The target is the Activator of Hsp90 ATPase AHSA1-like N-terminal domain-containing protein from Chlamydomonadales.

Target sequence: MAKWGEGDPRWLVEHRDDGKNVNGWHWEEKDRKEWTKARLAELFSGLVLHELEEAAEGEPTLLKVERLKELTGDASITTRKGNKRFAVFDLTVALAWEGTVAGSSSSVRGDIRVEEVHSTGDEDDYVYSVTVEGSGAAQTKLRSLVAGSAVQSKVYGTLAQCIQELRDQA

Starting minibinder: VFFFFFFFLKGLEEFIKKYFSKKLAKALLRELRYYRRYGRIRSGEAYEMVKEAIEDFLEYKEYMKKLLQ

A model of the two together, with the target as the first chain:
Amino acid sequence: MAKWGEGDPRWLVEHRDDGKNVNGWHWEEKDRKEWTKARLAELFSGLVLHELEEAAEGEPTLLKVERLKELTGDASITTRKGNKRFAVFDLTVALAWEGTVAGSSSSVRGDIRVEEVHSTGDEDDYVYSVTVEGSGAAQTKLRSLVAGSAVQSKVYGTLAQCIQELRDQA
Amino acid sequence: VFFFFFFFLKGLEEFIKKYFSKKLAKALLRELRYYRRYGRIRSGEAYEMVKEAIEDFLEYKEYMKKLLQ
């Protein structure tokens, strides 16, 4: 649906030869959602979140992000008056993870979801949640690890890298 | 004084809703609501974005004042 104000002739009353609106209250936007999705997929695919070769029986040995499962929301670069540019985004990130425990050849899978990733907020606003497929001792151990602060910090650090790259396009 | 600031902020929010895209308006209005509740803006980038929006609003007010004279 077209936004009111875009293409509204009233604020185009004064038109300059360079094609710019004299009043300039309409900020220009360039969509960056597909770029963000591709970059997050690249940064997260196969990212090692935990690795310990000499883990005791039943303790996590390996935890990785398998892939970016979904990116919802919006991301754009917005320009005011041809020179002030801002990254504007509001995102939810879903990741698929996979892990193993010592003494088992079967992998455990689940999701990480990070919500409230906003351009005007910070990591304190993020809502981090974890699910695991199946039940059992291995599932309990791995879910606990994925929900822990060390894994969360690595996920947030990876998000921060992509966010900074997006802001650098501003 | 705080009464006057309240009406300024309300006017700013209405201006943002009217002239800015849905995405930009959502981001700015979220930050303004946070500011009203907690008295601060969370990042330098948010601060600069709000500052630029205020400048547009002040230009709009001045333009409308001159137009209606």

The structures and binding effects described here may be plausible, but all are computed rather than measured.

The first variant gives the binder glutamate in place of Lys22, tryptophan in place of Met49 and isoleucine in place of Tyr60. Lys22 has no steady partner, while Met49 and Tyr60, on helix 3, rest against the target's Phe86 and Trp25, respectively. The modeled complex suggests that these mutations greatly loosen binding relative to the starting design, which remains the template. No reliable pose emerges, so contacts cannot tell us which mutation is responsible.

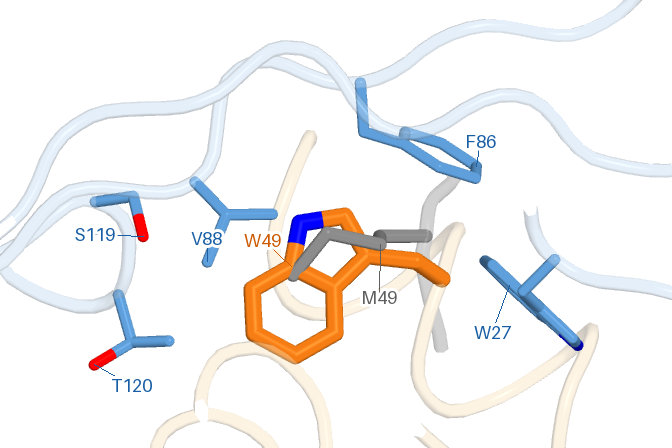
Tryptophan (orange) in place of Met49 (gray), with target residues in blue, including Trp27, Phe86 and Val88. Dashes in these pictures mark polar contacts in a single prediction; the discussion ignores those that don't recur across predictions.

Next comes isoleucine in place of Ala53, a helix 3 residue that only grazes the target's Trp27. Predicted affinity comes out behind the template's. Isoleucine does settle against Trp27, but the binder shifts and its Glu59 loses a salt bridge to target Arg80. The larger side chain probably fits only at its neighbors' expense.

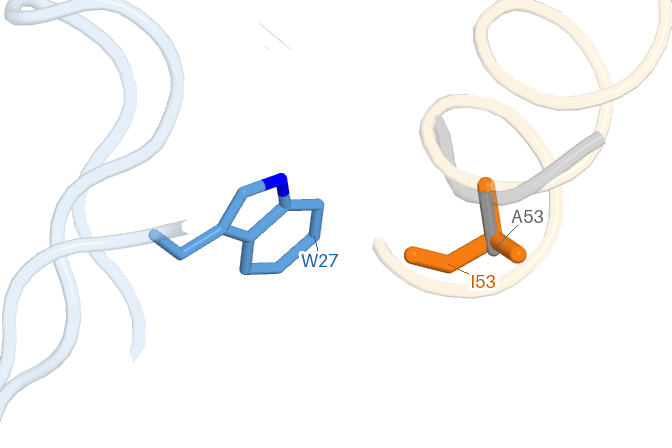
Isoleucine in place of Ala53 beside target Trp27, with the old binder overlaid on the new pose.

Glutamate in place of Ala46 alters a helix 3 contact with the target's Thr120. The prediction: essentially no change in binding. The glutamate reaches target Ser119 and Thr120 and pairs with Arg167, while the binder's Glu45 stops packing against that arginine. One contact may simply be traded for another, and the mutation is not kept.

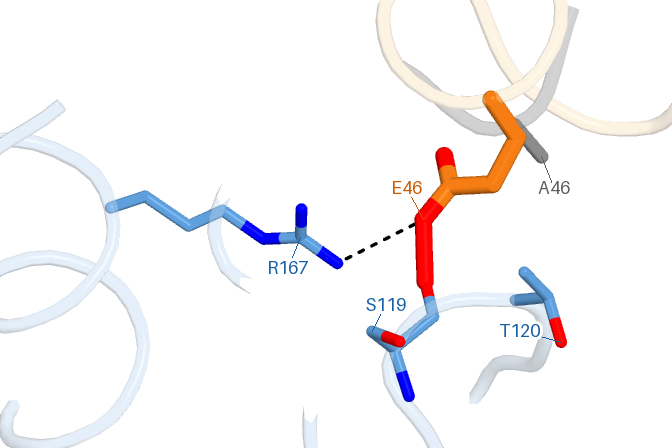
Glutamate in place of Ala46, with target Ser119, Thr120 and Arg167.

Another variant combines lysine in place of Phe20, isoleucine in place of Glu45 and aspartate in place of Glu52. On the target, Phe20 touches Trp27, Glu45 pairs with Arg167, and Glu52 lies against Trp27 and Phe86 while bridging Arg80 and Lys84. This set is predicted to underperform the template. The pose moves, positions 20 and 52 leave Trp27, and the salt bridges to Arg167 and Lys84 disappear. Any of these losses could contribute.

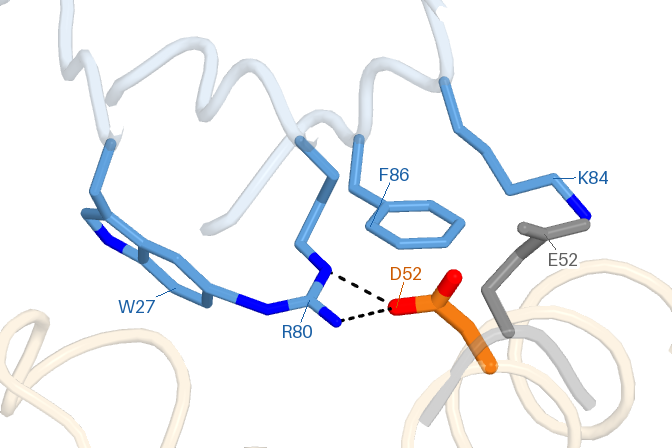
Aspartate in place of Glu52, with target Trp27, Arg80, Lys84 and Phe86.

On helix 2, leucine goes in place of Lys23, which leans on the target's Asp74. The modeled complex suggests tighter binding, and this variant becomes the template. Leucine keeps the Asp74 contact and adds target Ala75, Val88 and Phe89, while the binder's Lys26 now packs against target Asp90. Despite the nearby acids, this patch of sheet seems to prefer a branched hydrocarbon, which is easier to bury than a charge.

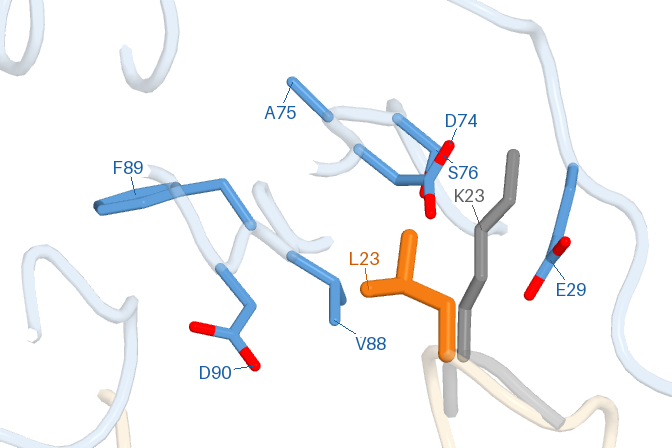
Leucine in place of Lys23, with target residues including Asp74, Ala75, Val88 and Phe89.

Methionine in place of Phe20 changes a loop residue that, in this template, touches the target's Trp25 and Trp27. Computed affinity comes out about even, so phenylalanine stays. Methionine holds Trp27 but lets go of Trp25, as do the binder's Phe15 and Tyr19. Those particular contacts with Trp25 appear to be worth little.

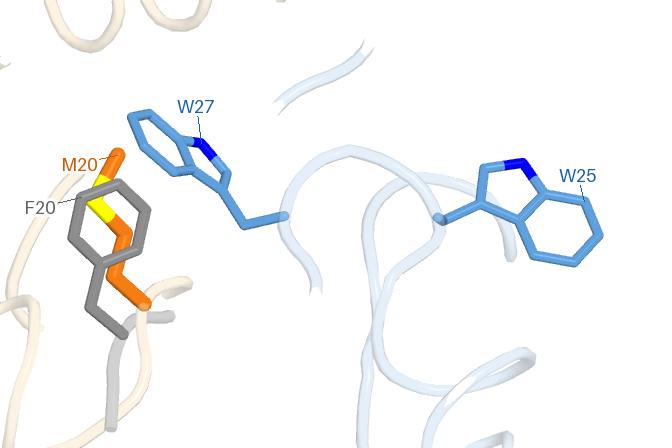
Methionine in place of Phe20, with target Trp25 and Trp27.

Now take tyrosine in place of Leu23, which sits against the target's Asp74, Ala75, Val88 and Phe89. The computed result: a far worse binder. Tyrosine hydrogen-bonds to Asp74 but loses the rest of the patch, and the binder's Lys26 no longer packs against target Asp90. The long, rigid ring probably cannot sit where leucine does, and a hydrogen bond seems poor compensation.

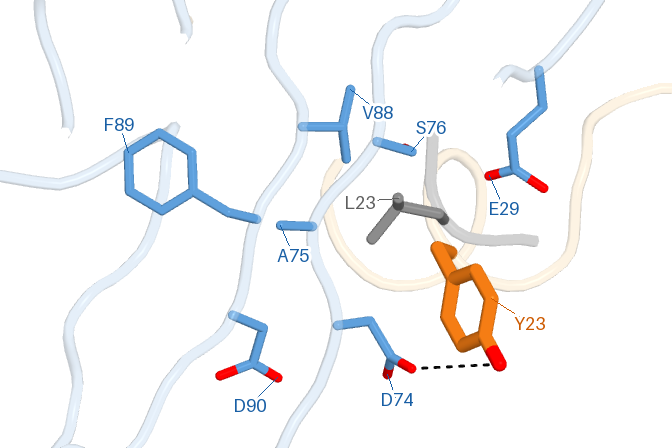
Tyrosine in place of Leu23, with target residues including Asp74, Val88, Phe89 and Asp90.

The next variant has asparagine in place of Ser43, glycine in place of Ala46 and serine in place of Asp56. Ser43 has no regular partner, Ala46 touches target Thr120, and Asp56 contacts target Trp25, hydrogen-bonds to Trp27 and forms a salt bridge with Arg80. In predicted binding, it roughly matches the template and is not retained. Ser56 hydrogen-bonds to Trp27 and Arg80 in a shifted pose, Gly46 loses contact, and Asn43 skims the Thr120 loop. Serine's hydrogen bonding may make up for the missing charge.

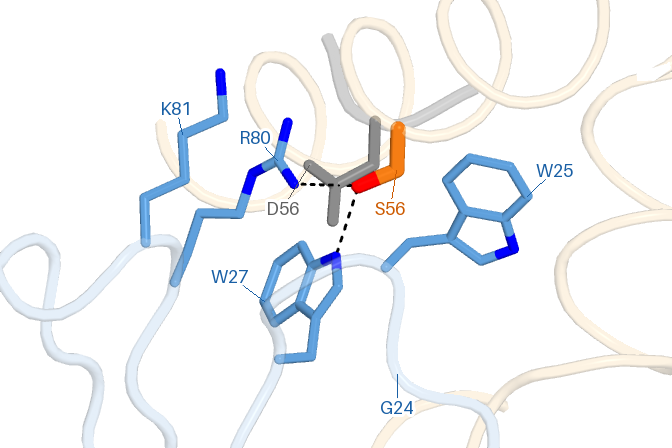
Serine in place of Asp56, with target residues including Trp25, Trp27 and Arg80.

Glutamate in place of Gly11 arrives with tyrosine in place of Phe20 and valine in place of Ala53. Gly11 makes no stable contact, Phe20 meets the target's Trp25 and Trp27, and Ala53 brushes Trp27. The model suggests little change in binding, and the template stands. Glu11 finds no partner, Tyr20 keeps both tryptophans, and Val53 rests on Trp27. The interface changes are apparently mild enough to be absorbed.

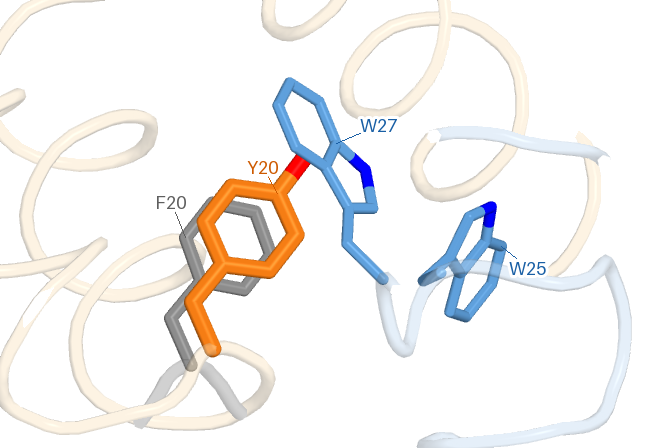
Tyrosine in place of Phe20, with target Trp25 and Trp27.

Asparagine in place of Ser43, a loop residue without a steady target contact, is then tried alone. Expected affinity comes out about level, and serine stays. Asparagine hydrogen-bonds to the backbone of target Gly121, and binder Asp56 pairs with target Lys81, though binder Lys26 loses its packing against target Asp90. The new polar contacts may do little more than replace bonds to water.

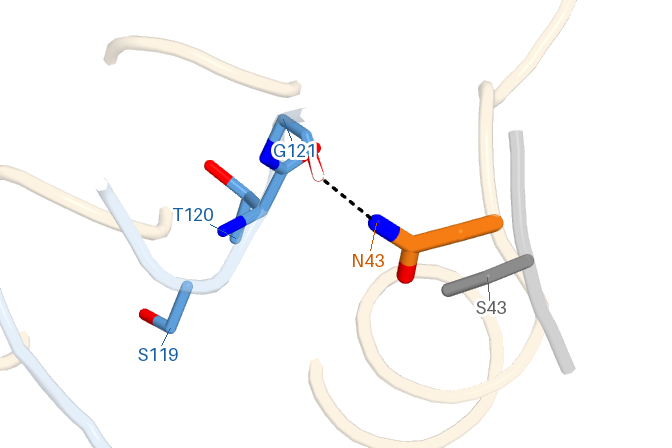
Asparagine in place of Ser43, with target Ser119, Thr120 and Gly121.

Another combination puts lysine in place of Leu23, phenylalanine in place of Ile41 and glutamate in place of Asp56. Leu23 covers the target's Val88 patch, Ile41 has no steady partner, and Asp56 engages target Trp25, Trp27 and Arg80. The prediction: a worse binder. In a shifted pose, Glu56 adds hydrogen bonds to target Trp11 and His26, Phe41 remains unengaged, and Lys23 retains only target Asp74. Given the earlier single mutation, losing leucine is a likely cause, though it is not isolated here.

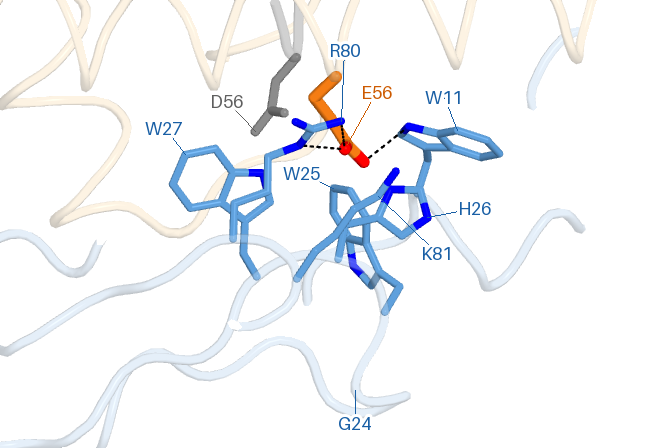
Glutamate in place of Asp56, with target residues including Trp11, His26, Trp27 and Arg80.

Histidine in place of Tyr19 is next, together with glycine in place of Ala46 and serine in place of Asp56. Tyr19, on helix 1, lies against target Trp25 and makes a backbone hydrogen bond to target His26. Ala46 touches the target's Thr120, and Asp56 its Trp25, Trp27 and Arg80. This set is predicted to outperform the template, and all three mutations are carried forward.

The pose shifts, leaving His19 just brushing Trp25 and Gly46 without a partner, while Ser56 touches Trp25 and hydrogen-bonds to Trp27 and Arg80. Gly46 and Ser56 gave no advantage alongside Asn43, so His19 may matter in this combination, but the contacts do not explain the gain.

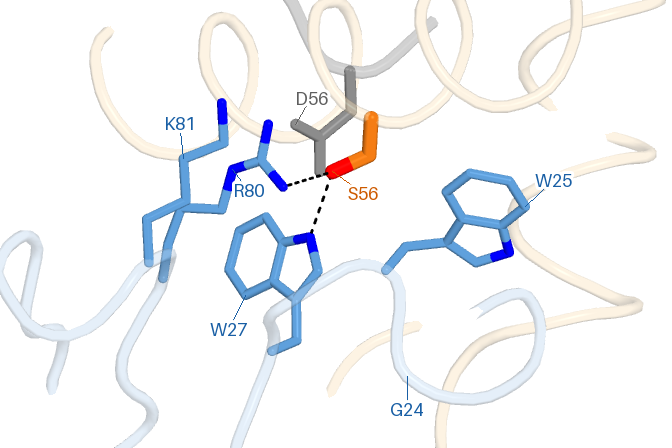
Serine in place of Asp56, with target Gly24, Trp25, Trp27, Arg80 and Lys81.

Methionine in place of Phe20 returns on this template, where the ring touches only the target's Trp27. The modeled complex suggests that binding hardly changes, and phenylalanine is kept. Methionine preserves the contact despite a shift in pose, so a sizable nonpolar side chain seems sufficient here, aromatic or not.

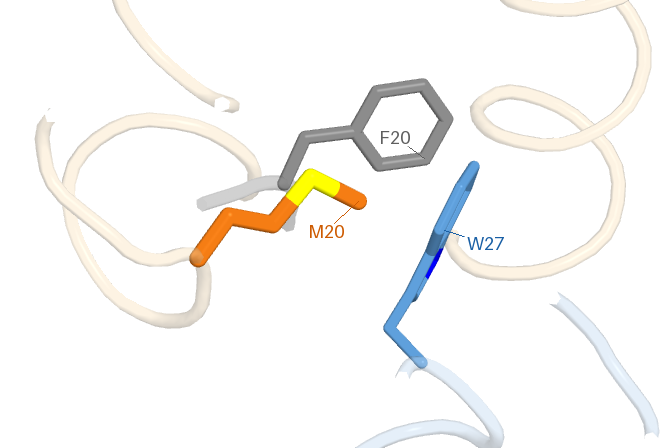
Methionine in place of Phe20, beside target Trp27.

Serine then goes in place of Arg42, a loop residue that pairs with the target's Asp125 and hydrogen-bonds to its Thr120 backbone. Predicted affinity falls behind the template's. Serine keeps the backbone bond but not the salt bridge, and as the binder moves, its Arg30 also loses the salt bridge to target Asp90. Arginine's reach and charge probably help anchor this side of the interface.

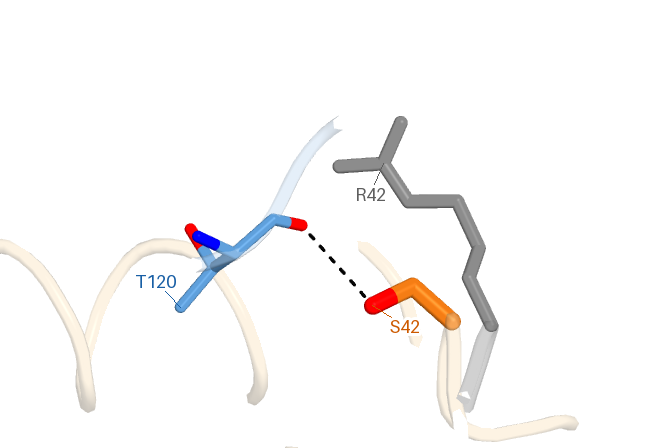
Serine in place of Arg42 beside target Thr120, with the old binder overlaid on the new pose.

Serine in place of Arg42 is also combined with alanine in place of both Glu52 and Ser56. On the target, Arg42 holds Thr120 and Asp125, Glu52 pairs with Arg80 amid Trp27, Lys84 and Phe86, and Ser56 hydrogen-bonds to Trp27 and Arg80. The computed outcome: a weaker binder. Ser42 and Ala56 make only glancing contact, while Ala52 keeps Trp27 and Phe86 but holds Arg80 through a backbone hydrogen bond instead. Lost polar contacts are a plausible cause, though the cost cannot be divided among the mutations.

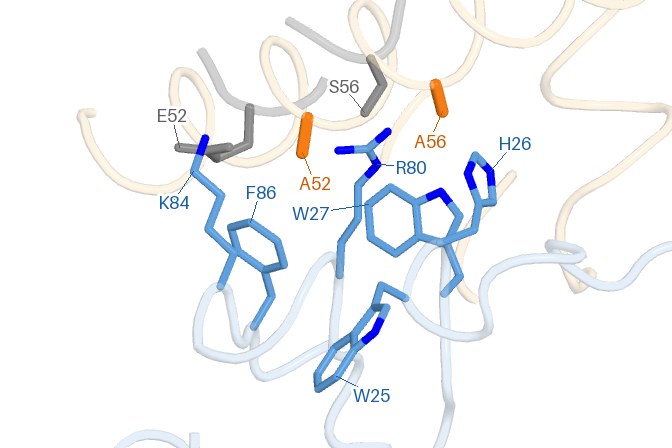
Alanine in place of Glu52 and Ser56, with target residues including Trp27, Arg80, Lys84 and Phe86.

A further variant carries histidine in place of Lys26, serine in place of Ala27 and phenylalanine in place of Glu48. Lys26 pairs with target Asp90, Ala27 grazes target Val88, Ser119 and Thr120, and Glu48 rests on target Phe86. It is expected to underperform the template. In the shifted pose the new histidine has no steady partner, Ser27 stays marginal, and Phe48 scarcely meets Phe86. Histidine is shorter than lysine and mostly neutral, so the lost salt bridge is one reasonable suspect.

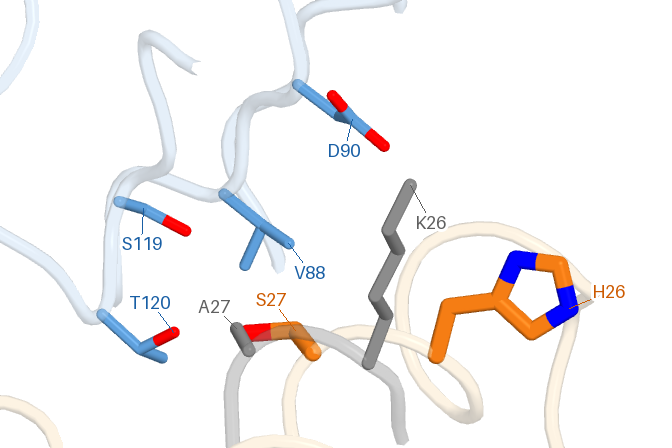
Histidine in place of Lys26 and serine in place of Ala27, with target Val88, Asp90, Ser119 and Thr120.

Next are lysine in place of Leu23, tyrosine in place of Glu52 and isoleucine in place of Ala53. The old residues respectively cover the target's Val88 patch, pair with its Arg80 and brush its Trp27. The model suggests much looser binding. The binder moves, and Lys23 finds a salt bridge to target Asp31 but keeps only Asp74 of the patch. Tyr52 exchanges the Arg80 salt bridge for a hydrogen bond to target Asn83, and positions 52 and 53 both leave Trp27. Several penalties probably add up.

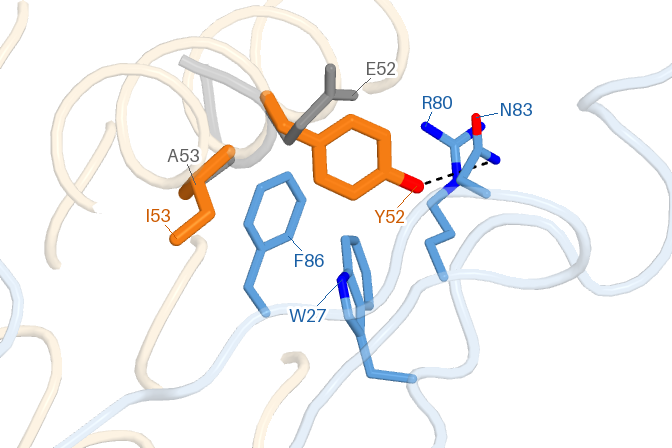
Tyrosine in place of Glu52 and isoleucine in place of Ala53, with target Trp27, Arg80, Asn83 and Phe86 and the old binder overlaid on the new pose.

Glutamate in place of Tyr63 alters a helix 3 residue lying against the target's Val22 and Trp25. Computed affinity comes out about even, and tyrosine stays. Glutamate still touches Trp25 but loses Val22, which suggests that the ring contributes little here.

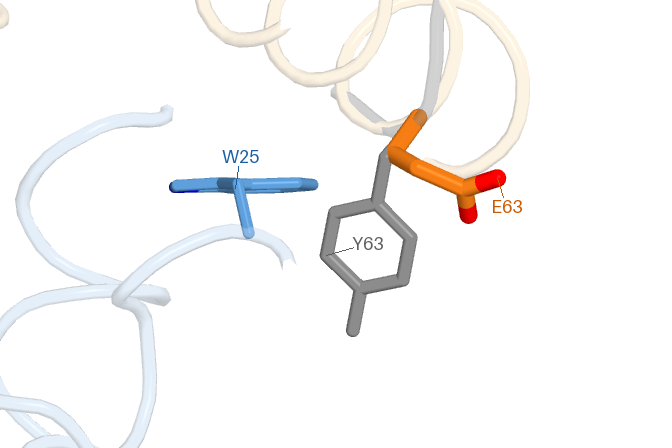
Glutamate in place of Tyr63 beside target Trp25, with the old binder overlaid on the new pose.

The best design overall has histidine in place of Tyr19, leucine in place of Lys23, glycine in place of Ala46 and serine in place of Asp56. It is predicted to bind far better than the starting design, and its interface is modeled with confidence.

Final sequence: VFFFFFFFLKGLEEFIKKHFSKLLAKALLRELRYYRRYGRIRSGEGYEMVKEAIESFLEYKEYMKKLLQ

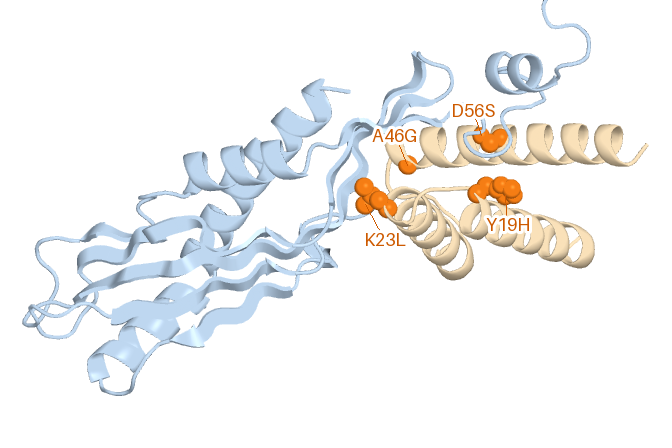
The whole final complex, with the target pale blue, the binder pale orange and side chains that differ from the start as orange spheres.

The predictions favor a binder with a compact aliphatic side chain, here leucine, at position 23, against the target's Ala75, Val88 and Phe89. They also favor keeping complementary charges: binder Arg42 for target Asp125 and, on less direct evidence, binder Lys26 and Arg30 for target Asp90, and binder Glu52 and Glu59 for target Arg80. Around the target's Trp27, they support an aromatic residue or methionine at binder position 20, a small residue at 53 and a short hydrogen-bonding one at 56, where serine is part of a gain only alongside His19 and Gly46.

They argue against lysine or tyrosine at 23, isoleucine at 53 and serine at 42. They also suggest caution with the binder's Met49 and Tyr60, which cover target Phe86 and Trp25 but are changed only in combination. An added hydrogen bond or salt bridge does not by itself improve predicted binding in these variants, and the clearest single gain comes with a better nonpolar fit.